Q: What is the target?

A: It is a YokE-like PH domain-containing protein from Hungatella.

Q: Here is its sequence: MDEDLMFETGTKILEDRLKEADFDNIFVLFEQVCNSDDILTFTLKGYSESFQFVFDEYSYAIVFENGSCRTVKGTISLPDVTFRIHKAVALDIINGRVYSAVAHMNGDVDYIGYKDGAIRFISILENVLDEITDLARRYGA

And here is the starting binder, a nanobody: QVQLVETGGGLVQPGGSLRLSCTASGFLLEDYATTWYRQAPGKQRELVAVILKSGYFTNYTDSVRGRFTISRDNTKNMVYLQMNSLKPEDTAVYYCNVRYSDSWGQGTQVTVSS

Predicted complex (target, then binder):
């Protein structure tokens, strides 16, 4: 894992300074955490599902294949779940301004696919964000 | 002030069932991923089951898959491990833990013996 990037990005999240320009780093860290964190690697063992994210004019994807996670800048074919989210809403969720349970989809996030898949992703995301911010919580002052 | 307490262990014959409970004081289990570990005599502690903080994502080590079920009751601030079809190989002290905790409870002994 890239601990310097994690500390820098985690600090931005905790200080409410994360911006759209940080999305590339969020997806890089998401992949790294999912592939290296002990709890997440155990949780994701054997898991396969793919997620497309459409943020206004650009897209990212996250693909789980048999427990491995990879992120893609752009679109993938035949995603299991597609989220359509304005980038400001995505930043609000990541920064913790909006508690991100699927039950809080007040029309600000559309998705296509099984509801259970969307809920599984949110569950993974919450745990990834905890890991990304952990160093900043412990050593930031 | 922050404590995790495991209960529900005991002596049971092969094929039997037990339900372990994990309760917390000083914090809410719903705010963390909760894991069950076990440690047999002379072995390292191993992950057995996990429930992510939403409650919708669970997984298990292969040797217990289909026999054990992790669940959470947020109204009681409890996490459970339902253990069915118990085998002698499941004999261990079982511990619950939360992400970022360095503290372990005393655990609860499960003994599966004919």
């Amino acid at each position: 894992m890239d601990e310097d990037l994690m500390f820098e990005t985690g600090t931005k999240i905790l200080e409410d300074r994360l911006k759209e320009a940080d999305f590339d780093n969020i997806f890089v860290l998401f992949e790294q955490v999912c592939n290296s964190d002990d709890i997440l690697t155990f949780t994701l063992k054997g898991y396969s599902e793919s997620f497309q994210f459409v943020f206004d004019e650009y897209s990212y994807a996250i693909v789980f294949e048999n427990g491995s996670c990879r992120t893609v800048k752009g679109t993938i074919s035949l995603p299991d779940v597609t989220f359509r989210i304005h980038k400001a809403v995505a930043l609000d969720i990541i920064n913790g301004r909006v508690y991100s349970a699927v039950a809080h989809m007040n029309g600000d996030v559309d998705y296509i696919g099984y509801k259970d898949g969307a809920i599984r992703f949110i569950s993974i995301l919450e745990n990834v964000l905890d890991e990304i911010t952990d160093l900043a919580r412990r050593y930031g002052a | 002030q922050v404590q995790l307490v495991e209960t529900g262990g005991g002596l049971v014959q092969p094929g039997g069932s037990l339900r372990l409970s994990c309760t917390a004081s000083g914090f809410l289990l719903e705010d963390y991923a909760t894991t069950w570990y076990r440690q047999a005599p002379g072995k390292q502690r191993e992950l057995v089951a996990v429930i992510l903080k939403s409650g919708y994502f669970t997984n298990y080590t292969d040797s217990v898959r289909g026999r054990f079920t992790i669940s959470r009751d947020n109204t009681k601030n409890m996490v459970y491990l339902q253990m069915n079809s118990l085998k002698p190989e499941d004999t261990a002290v079982y511990y619950c833990n939360v992400r970022y905790s360095d503290s372990w409870g005393q655990g609860t002994q499960v003994t599966v013996s004919s």

Where do they meet?

A: The site is mostly helical, with the target's hydrophobic I39 and F42 near T43, a stretch from I119 to N127, and the acidic D37, E126, D130, E131 and D134. All structures and outcomes here are model predictions rather than experimental results. Numbering is sequential along each chain, not an antibody scheme. Mutations are always in the binder, and the residues they contact are the target's.

Q: How does L52I+R99H+Y100H fare?

A: In CDR2, L52 touches T43, S123 and N127. In CDR3, R99 forms salt bridges with D37 and E131, while Y100 contacts D130, E131 and D134. The mutant scores above the start and becomes the current lead. I52 lets go of N127, both histidines hydrogen-bond to E131, and H99 also bonds to D37. Compact hydrogen-bond donors may suit this acidic patch, though no single mutation can be credited.

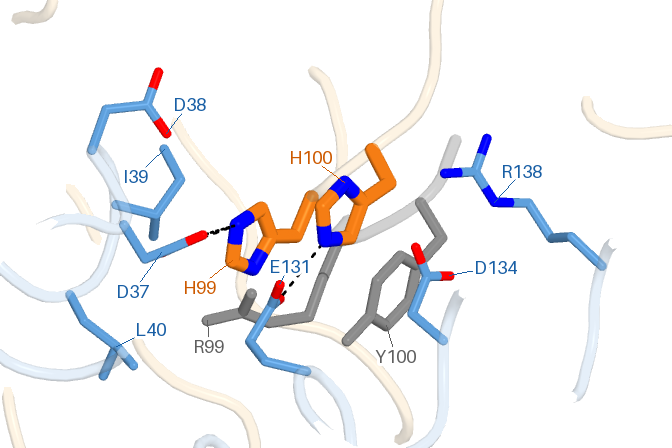
Y100H and R99H near target D37, E131 and D134, with old side chains gray, new ones orange and target residues blue. The close-ups each come from a single predicted structure, whose polar contacts are dashed; only those that persist from model to model count as bonds in the text.

Q: What about A33I?

A: A33, in CDR1, only grazes I39 and N127. The mutant scores about level with the current lead and is not kept. Isoleucine rests against both, but the added contact apparently counts for little.

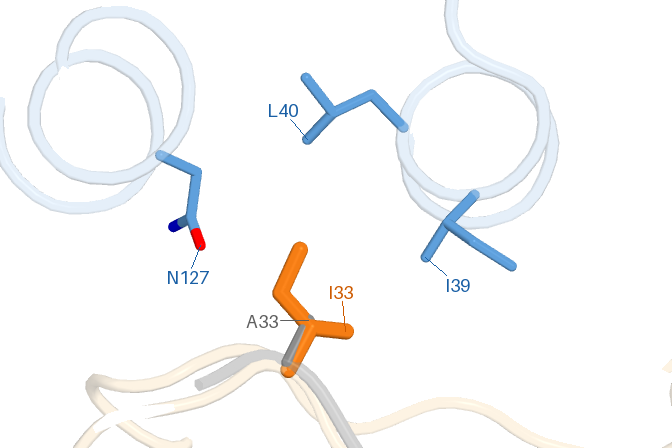
A33I beside target I39, L40 and N127.

Q: And F57R?

A: F57, in CDR2, lies against T43, Y47, R120, S123 and I124. This mutant scores far below the current lead. Arginine retains only T43 and I124, and binder S54 loses its hydrogen bond to S123. A positive charge probably fits poorly in a partly hydrophobic spot beside target R120.

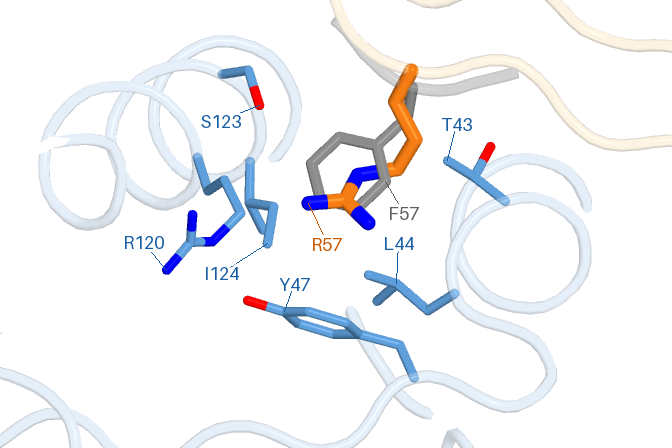
F57R among target T43, Y47, R120 and I124.

Q: What does Y56V do?

A: Y56, in CDR2, leans on I119 and R120. With valine, the design scores above the current lead and replaces it. V56 touches R120 and S123, so a small branched side chain may sit more comfortably against this helix.

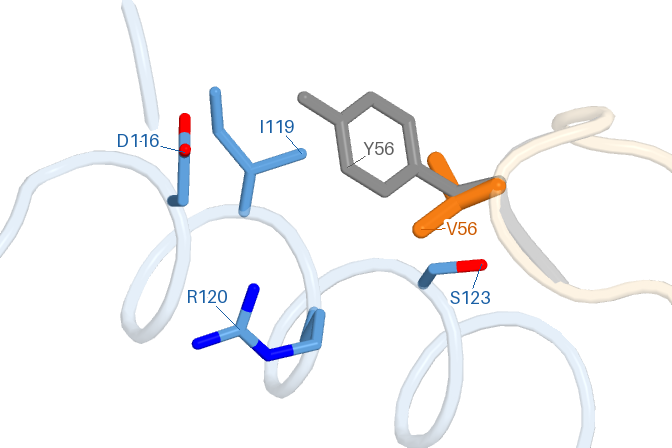
Y56V near target I119, R120 and S123.

Q: How about F57V+H99R+H100Y?

A: F57 touches T43, L44, Y47, R120 and I124, while the histidines share D37, E131 and D134 between them. The combination scores below the current lead. V57 reaches only T43 and R120, and R99 and Y100 recover their starting contacts. Either the lost ring or the CDR3 reversions could contribute.

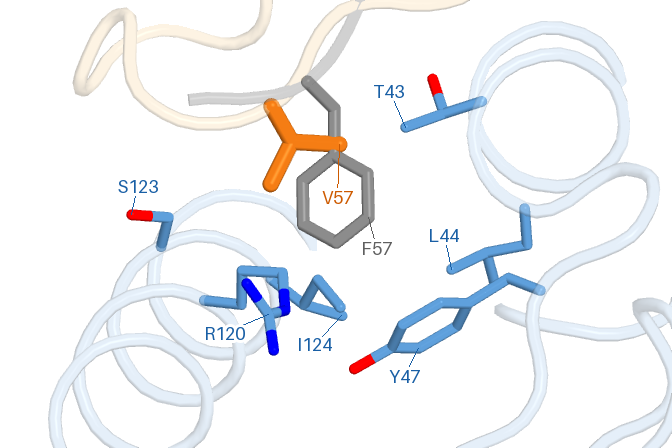
F57V facing target T43, L44, Y47 and R120.

Q: And S54G+F57V+D102T?

A: S54, in CDR2, hydrogen-bonds to S123, F57 fills its spot by L44 and Y47, and D102, in CDR3, has no lasting contact. The result is roughly a tie, so the current lead stays. G54 loses the bond, V57 covers less, and T102 remains unengaged. However, binder I52 gains I124 and N127, and binder K53 gains a backbone hydrogen bond to N127, which may compensate.

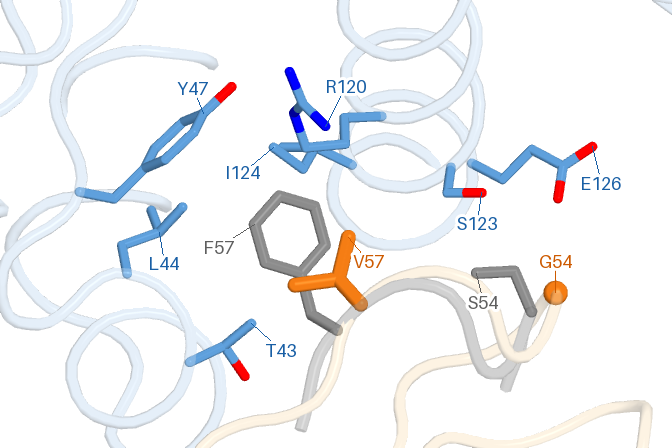
F57V and S54G near target T43, R120 and S123.

Q: What happens with V50L+V56N+H100R?

A: V50, in CDR2, sits on F42 and T43, V56 on R120 and S123, and H100 on E131 and D134. The mutant scores far below the current lead. L50 adds I39, but N56 hardly reaches S123, R100 finds no steady partner, and binder H99 loses its bond to D37. Losses in both loops probably outweigh the gain.

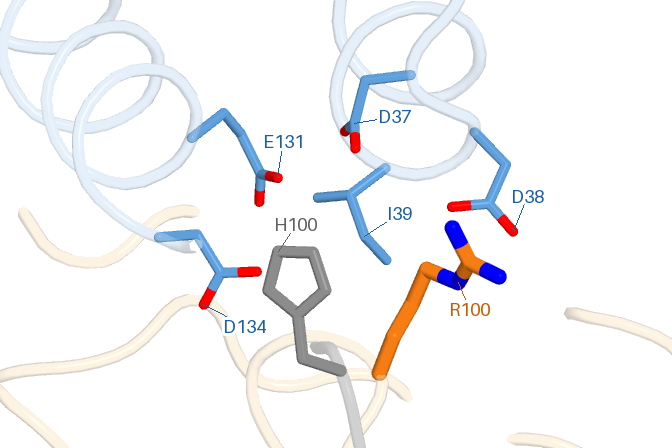
H100R near target D37, E131 and D134.

Q: And with T35V+V50N+K53H+H99R?

A: T35, in CDR1, touches I39, and V50 touches F42 and T43. K53, in CDR2, forms a salt bridge with D130, and H99 bonds to D37 and E131. Together the mutations score far below the current lead. V35 keeps I39, N50 hydrogen-bonds to T43, and R99 pairs with both acids, but H53 loses D130. That missing bridge and a polar group beside target F42 are plausible costs.

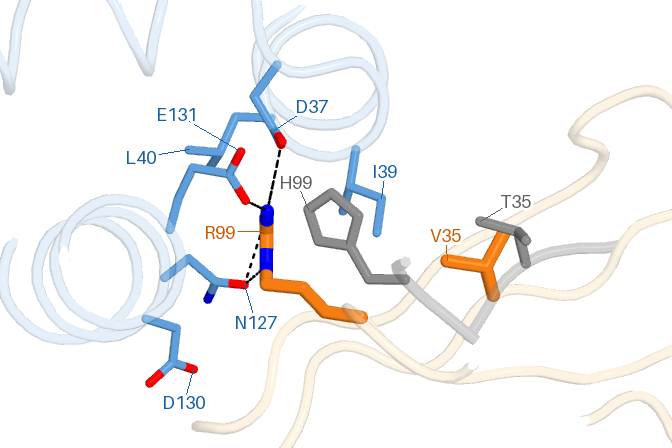
H99R and T35V near target D37, I39 and E131.

Q: How does A33I+F57V+D102T compare?

A: A33 skims I39 and N127, F57 spans the patch around L44 and Y47, and D102 has no regular partner. The mutant scores about even with the current lead, which stands. V57 gives up L44, Y47 and I124, while I33 settles onto I39 and N127. Binder I52 and K53 also reach N127, perhaps offsetting the losses.

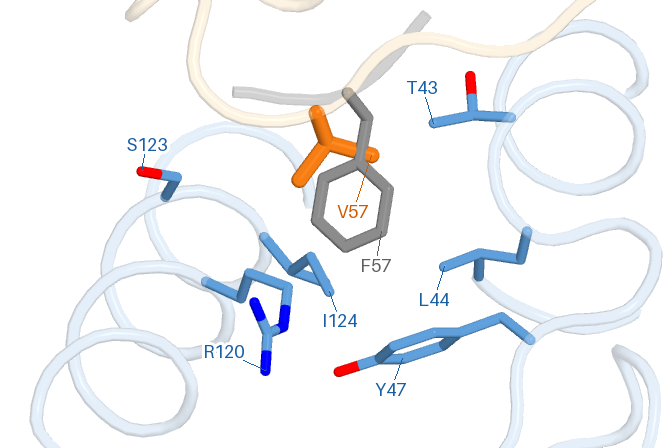
F57V beside target T43, R120 and I124.

Q: What about F57V alone?

A: The ring contacts T43, L44, Y47, R120 and I124. Valine scores below the current lead. It holds only T43 and R120, and new N127 contacts from binder I52 and K53 seem insufficient to repay that. This suggests that the accompanying mutations helped in the two tied mutants containing it.

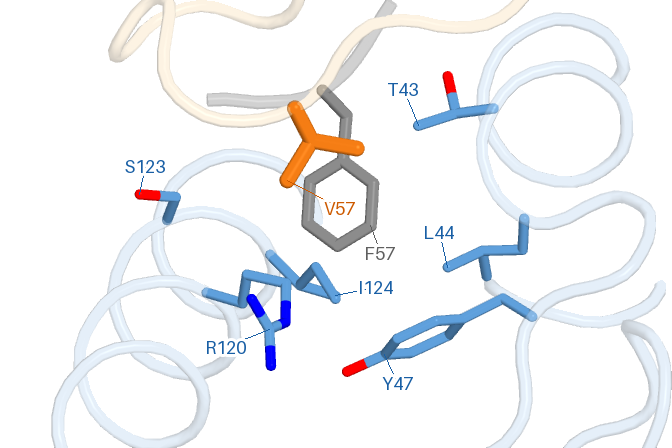
F57V near target L44, Y47 and I124.

Q: And A33Q+V50I+S54V+F57K?

A: A33 lies near I39, V50 touches F42 and T43, S54 bonds to S123, and F57 lies against R120 and its surroundings. This mutant scores far below the current lead. No reliable placement on the target emerges, so contacts cannot explain it, though the positive charge at 57 recalls F57R.

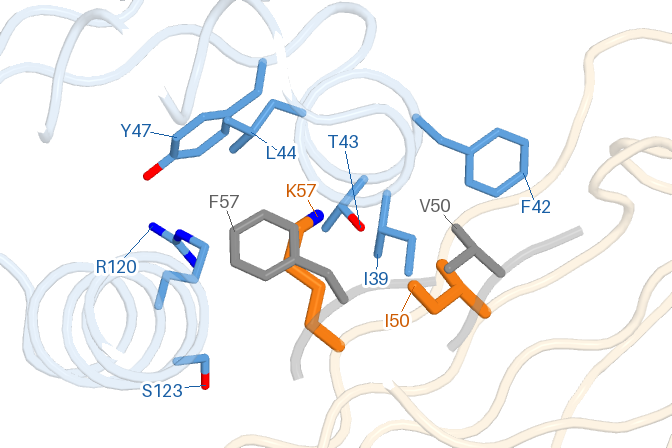
F57K and V50I with target F42, T43 and R120.

Q: What comes of I52L+H99R+H100Y?

A: I52 touches T43 and S123, and both histidines bond to E131. Restoring the starting residues scores below the current lead. The R99 salt bridges and Y100 hydrogen bonds return, while binder V56 loses R120 and S123. Those bonds may come at the expense of fit elsewhere.

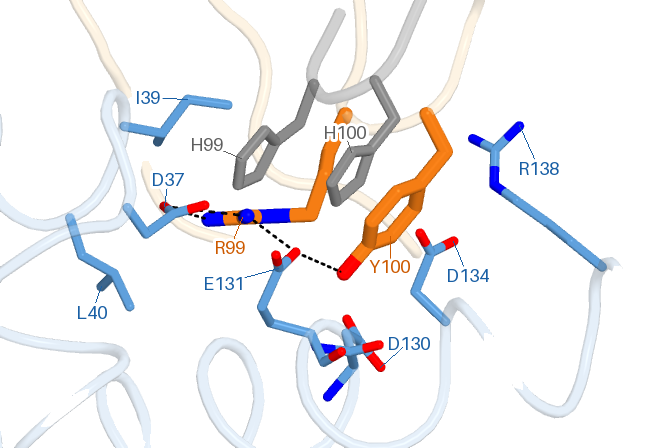
H100Y and H99R near target D37, D130 and E131.

Q: What about A33I now that the binder carries V56?

A: A33 still just brushes I39 and N127. The mutant scores on a par with the current lead and is set aside. I33 again contacts both, apparently tolerated without helping by itself.

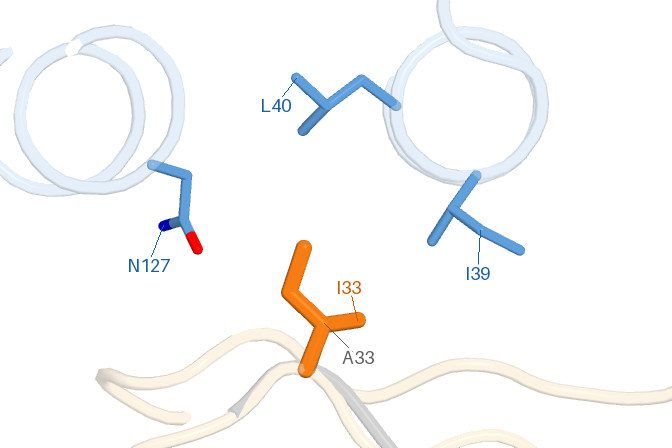
A33I facing target I39, L40 and N127.

Q: How does A33I+S54G+F57V+H99K fare?

A: A33 is close to I39 and N127, S54 bonds to S123, F57 covers L44 and Y47, and H99 bonds to D37 and E131. The mutant scores above the current lead and takes its place. K99 forms salt bridges with both acids, and I33 meets I39 and N127. G54 and V57 shed contacts, but binder I52 and K53 engage N127. Lysine plausibly suits the acids, and smaller side chains may let CDR2 settle, but the gain belongs to the combination.

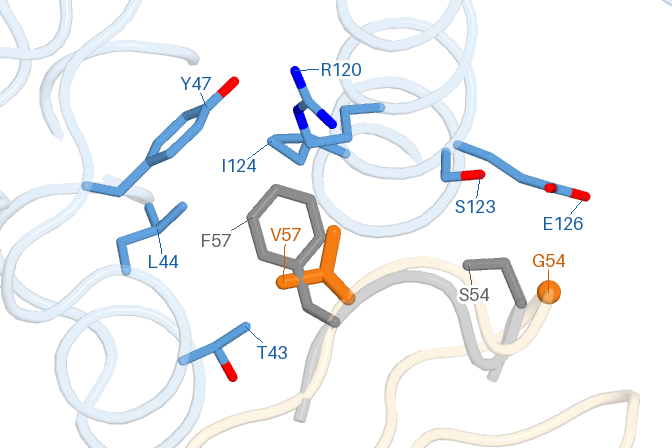
F57V and S54G beside target T43, R120 and S123.

Q: What does K53H do alone?

A: K53 now pairs with E126 and D130 and makes a backbone hydrogen bond to N127. Histidine scores far below the current lead. The binder shifts, H53 lands by D116 and I119, and binder I33 and T35 leave I39. The long, charged lysine probably helps hold the whole binder in position.

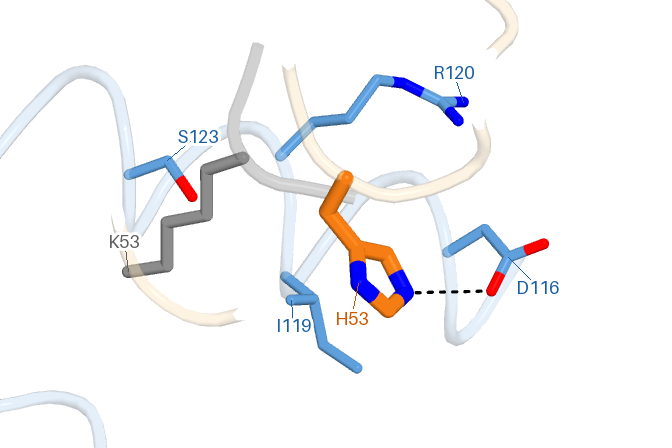
K53H near target D116 and I119, with the old binder laid onto the new pose.

Q: And I33V+K53Y+V56A+K99G?

A: I33 touches I39 and N127, V56 touches I119, R120 and S123, and each lysine pairs with its acids. The set scores far below the current lead. V33 keeps I39, Y53 rests against the target's Y99, S123 and E126, and A56 and G99 scarcely make contact. Losing the salt bridges of both lysines is a likely cause, though it is not isolated.

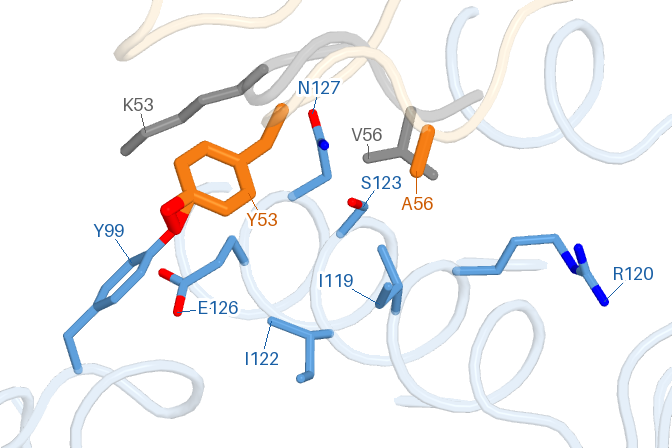
K53Y and V56A near target Y99, S123 and E126.

Q: How about V50F+V56L+N59S?

A: V50 sits on F42 and T43, and V56 on the helix around R120. N59, in CDR2, hydrogen-bonds to the backbone of F42, T43 and K45. The mutant scores far below the current lead. Its position is too uncertain to read contacts. Phenylalanine might crowd the interface, and serine might fall short of that backbone.

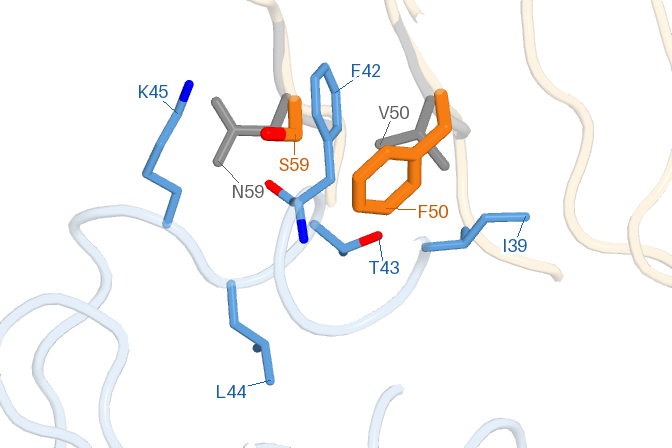
V50F and N59S near target F42, T43 and K45, with the mutant laid onto the earlier design's pose.

Q: And K99S?

A: K99 bridges to D37 and E131 and touches I39. Serine scores below the current lead. It makes no lasting contact, presumably because it lacks both the reach and the charge.

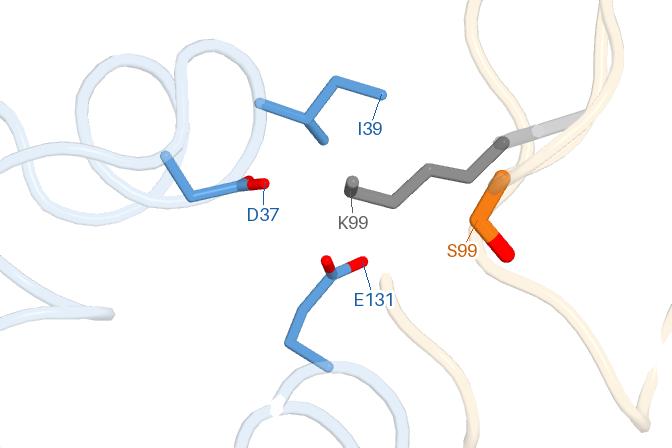
K99S near target D37, I39 and E131.

Q: Which design is best overall?

A: The one carrying A33I+L52I+S54G+Y56V+F57V+R99K+Y100H scores far above the start, and its interface is predicted with confidence.

Its sequence is: QVQLVETGGGLVQPGGSLRLSCTASGFLLEDYITTWYRQAPGKQRELVAVIIKGGVVTNYTDSVRGRFTISRDNTKNMVYLQMNSLKPEDTAVYYCNVKHSDSWGQGTQVTVSS

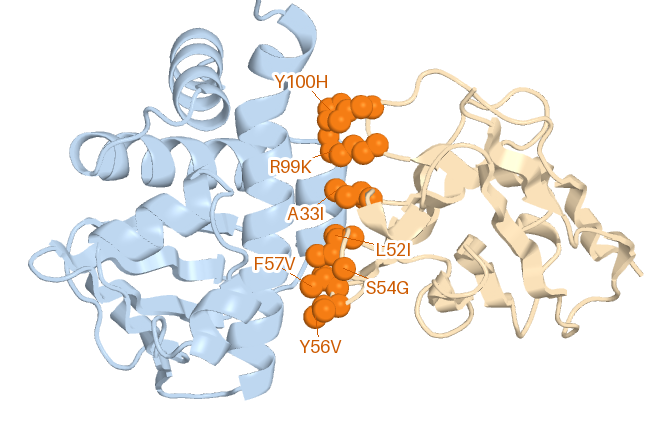
The final complex, with the target pale blue, the binder pale orange and side chains that differ from the start as orange spheres.

Q: What does this target want from a binder?

A: The predictions favor lysines facing the acids: binder K53 against E126 and D130, and K99 against D37 and E131. Single mutations support both, especially K53. Binder H100 adds a hydrogen bond to E131 and N59 bonds to the target backbone, though neither is tested alone.

Elsewhere they favor compact hydrophobic side chains: binder I33 on I39, V50 on F42 and T43, I52 between T43 and N127, and V56 along R120 and S123. Position 57 also prefers a hydrophobic residue, with valine replacing phenylalanine at no cost only alongside other mutations.

They argue against arginine at 57, histidine at 53 and very short side chains at 99. Bulkier or polar residues at 50 also look unfavorable, although that evidence comes only from combined mutations.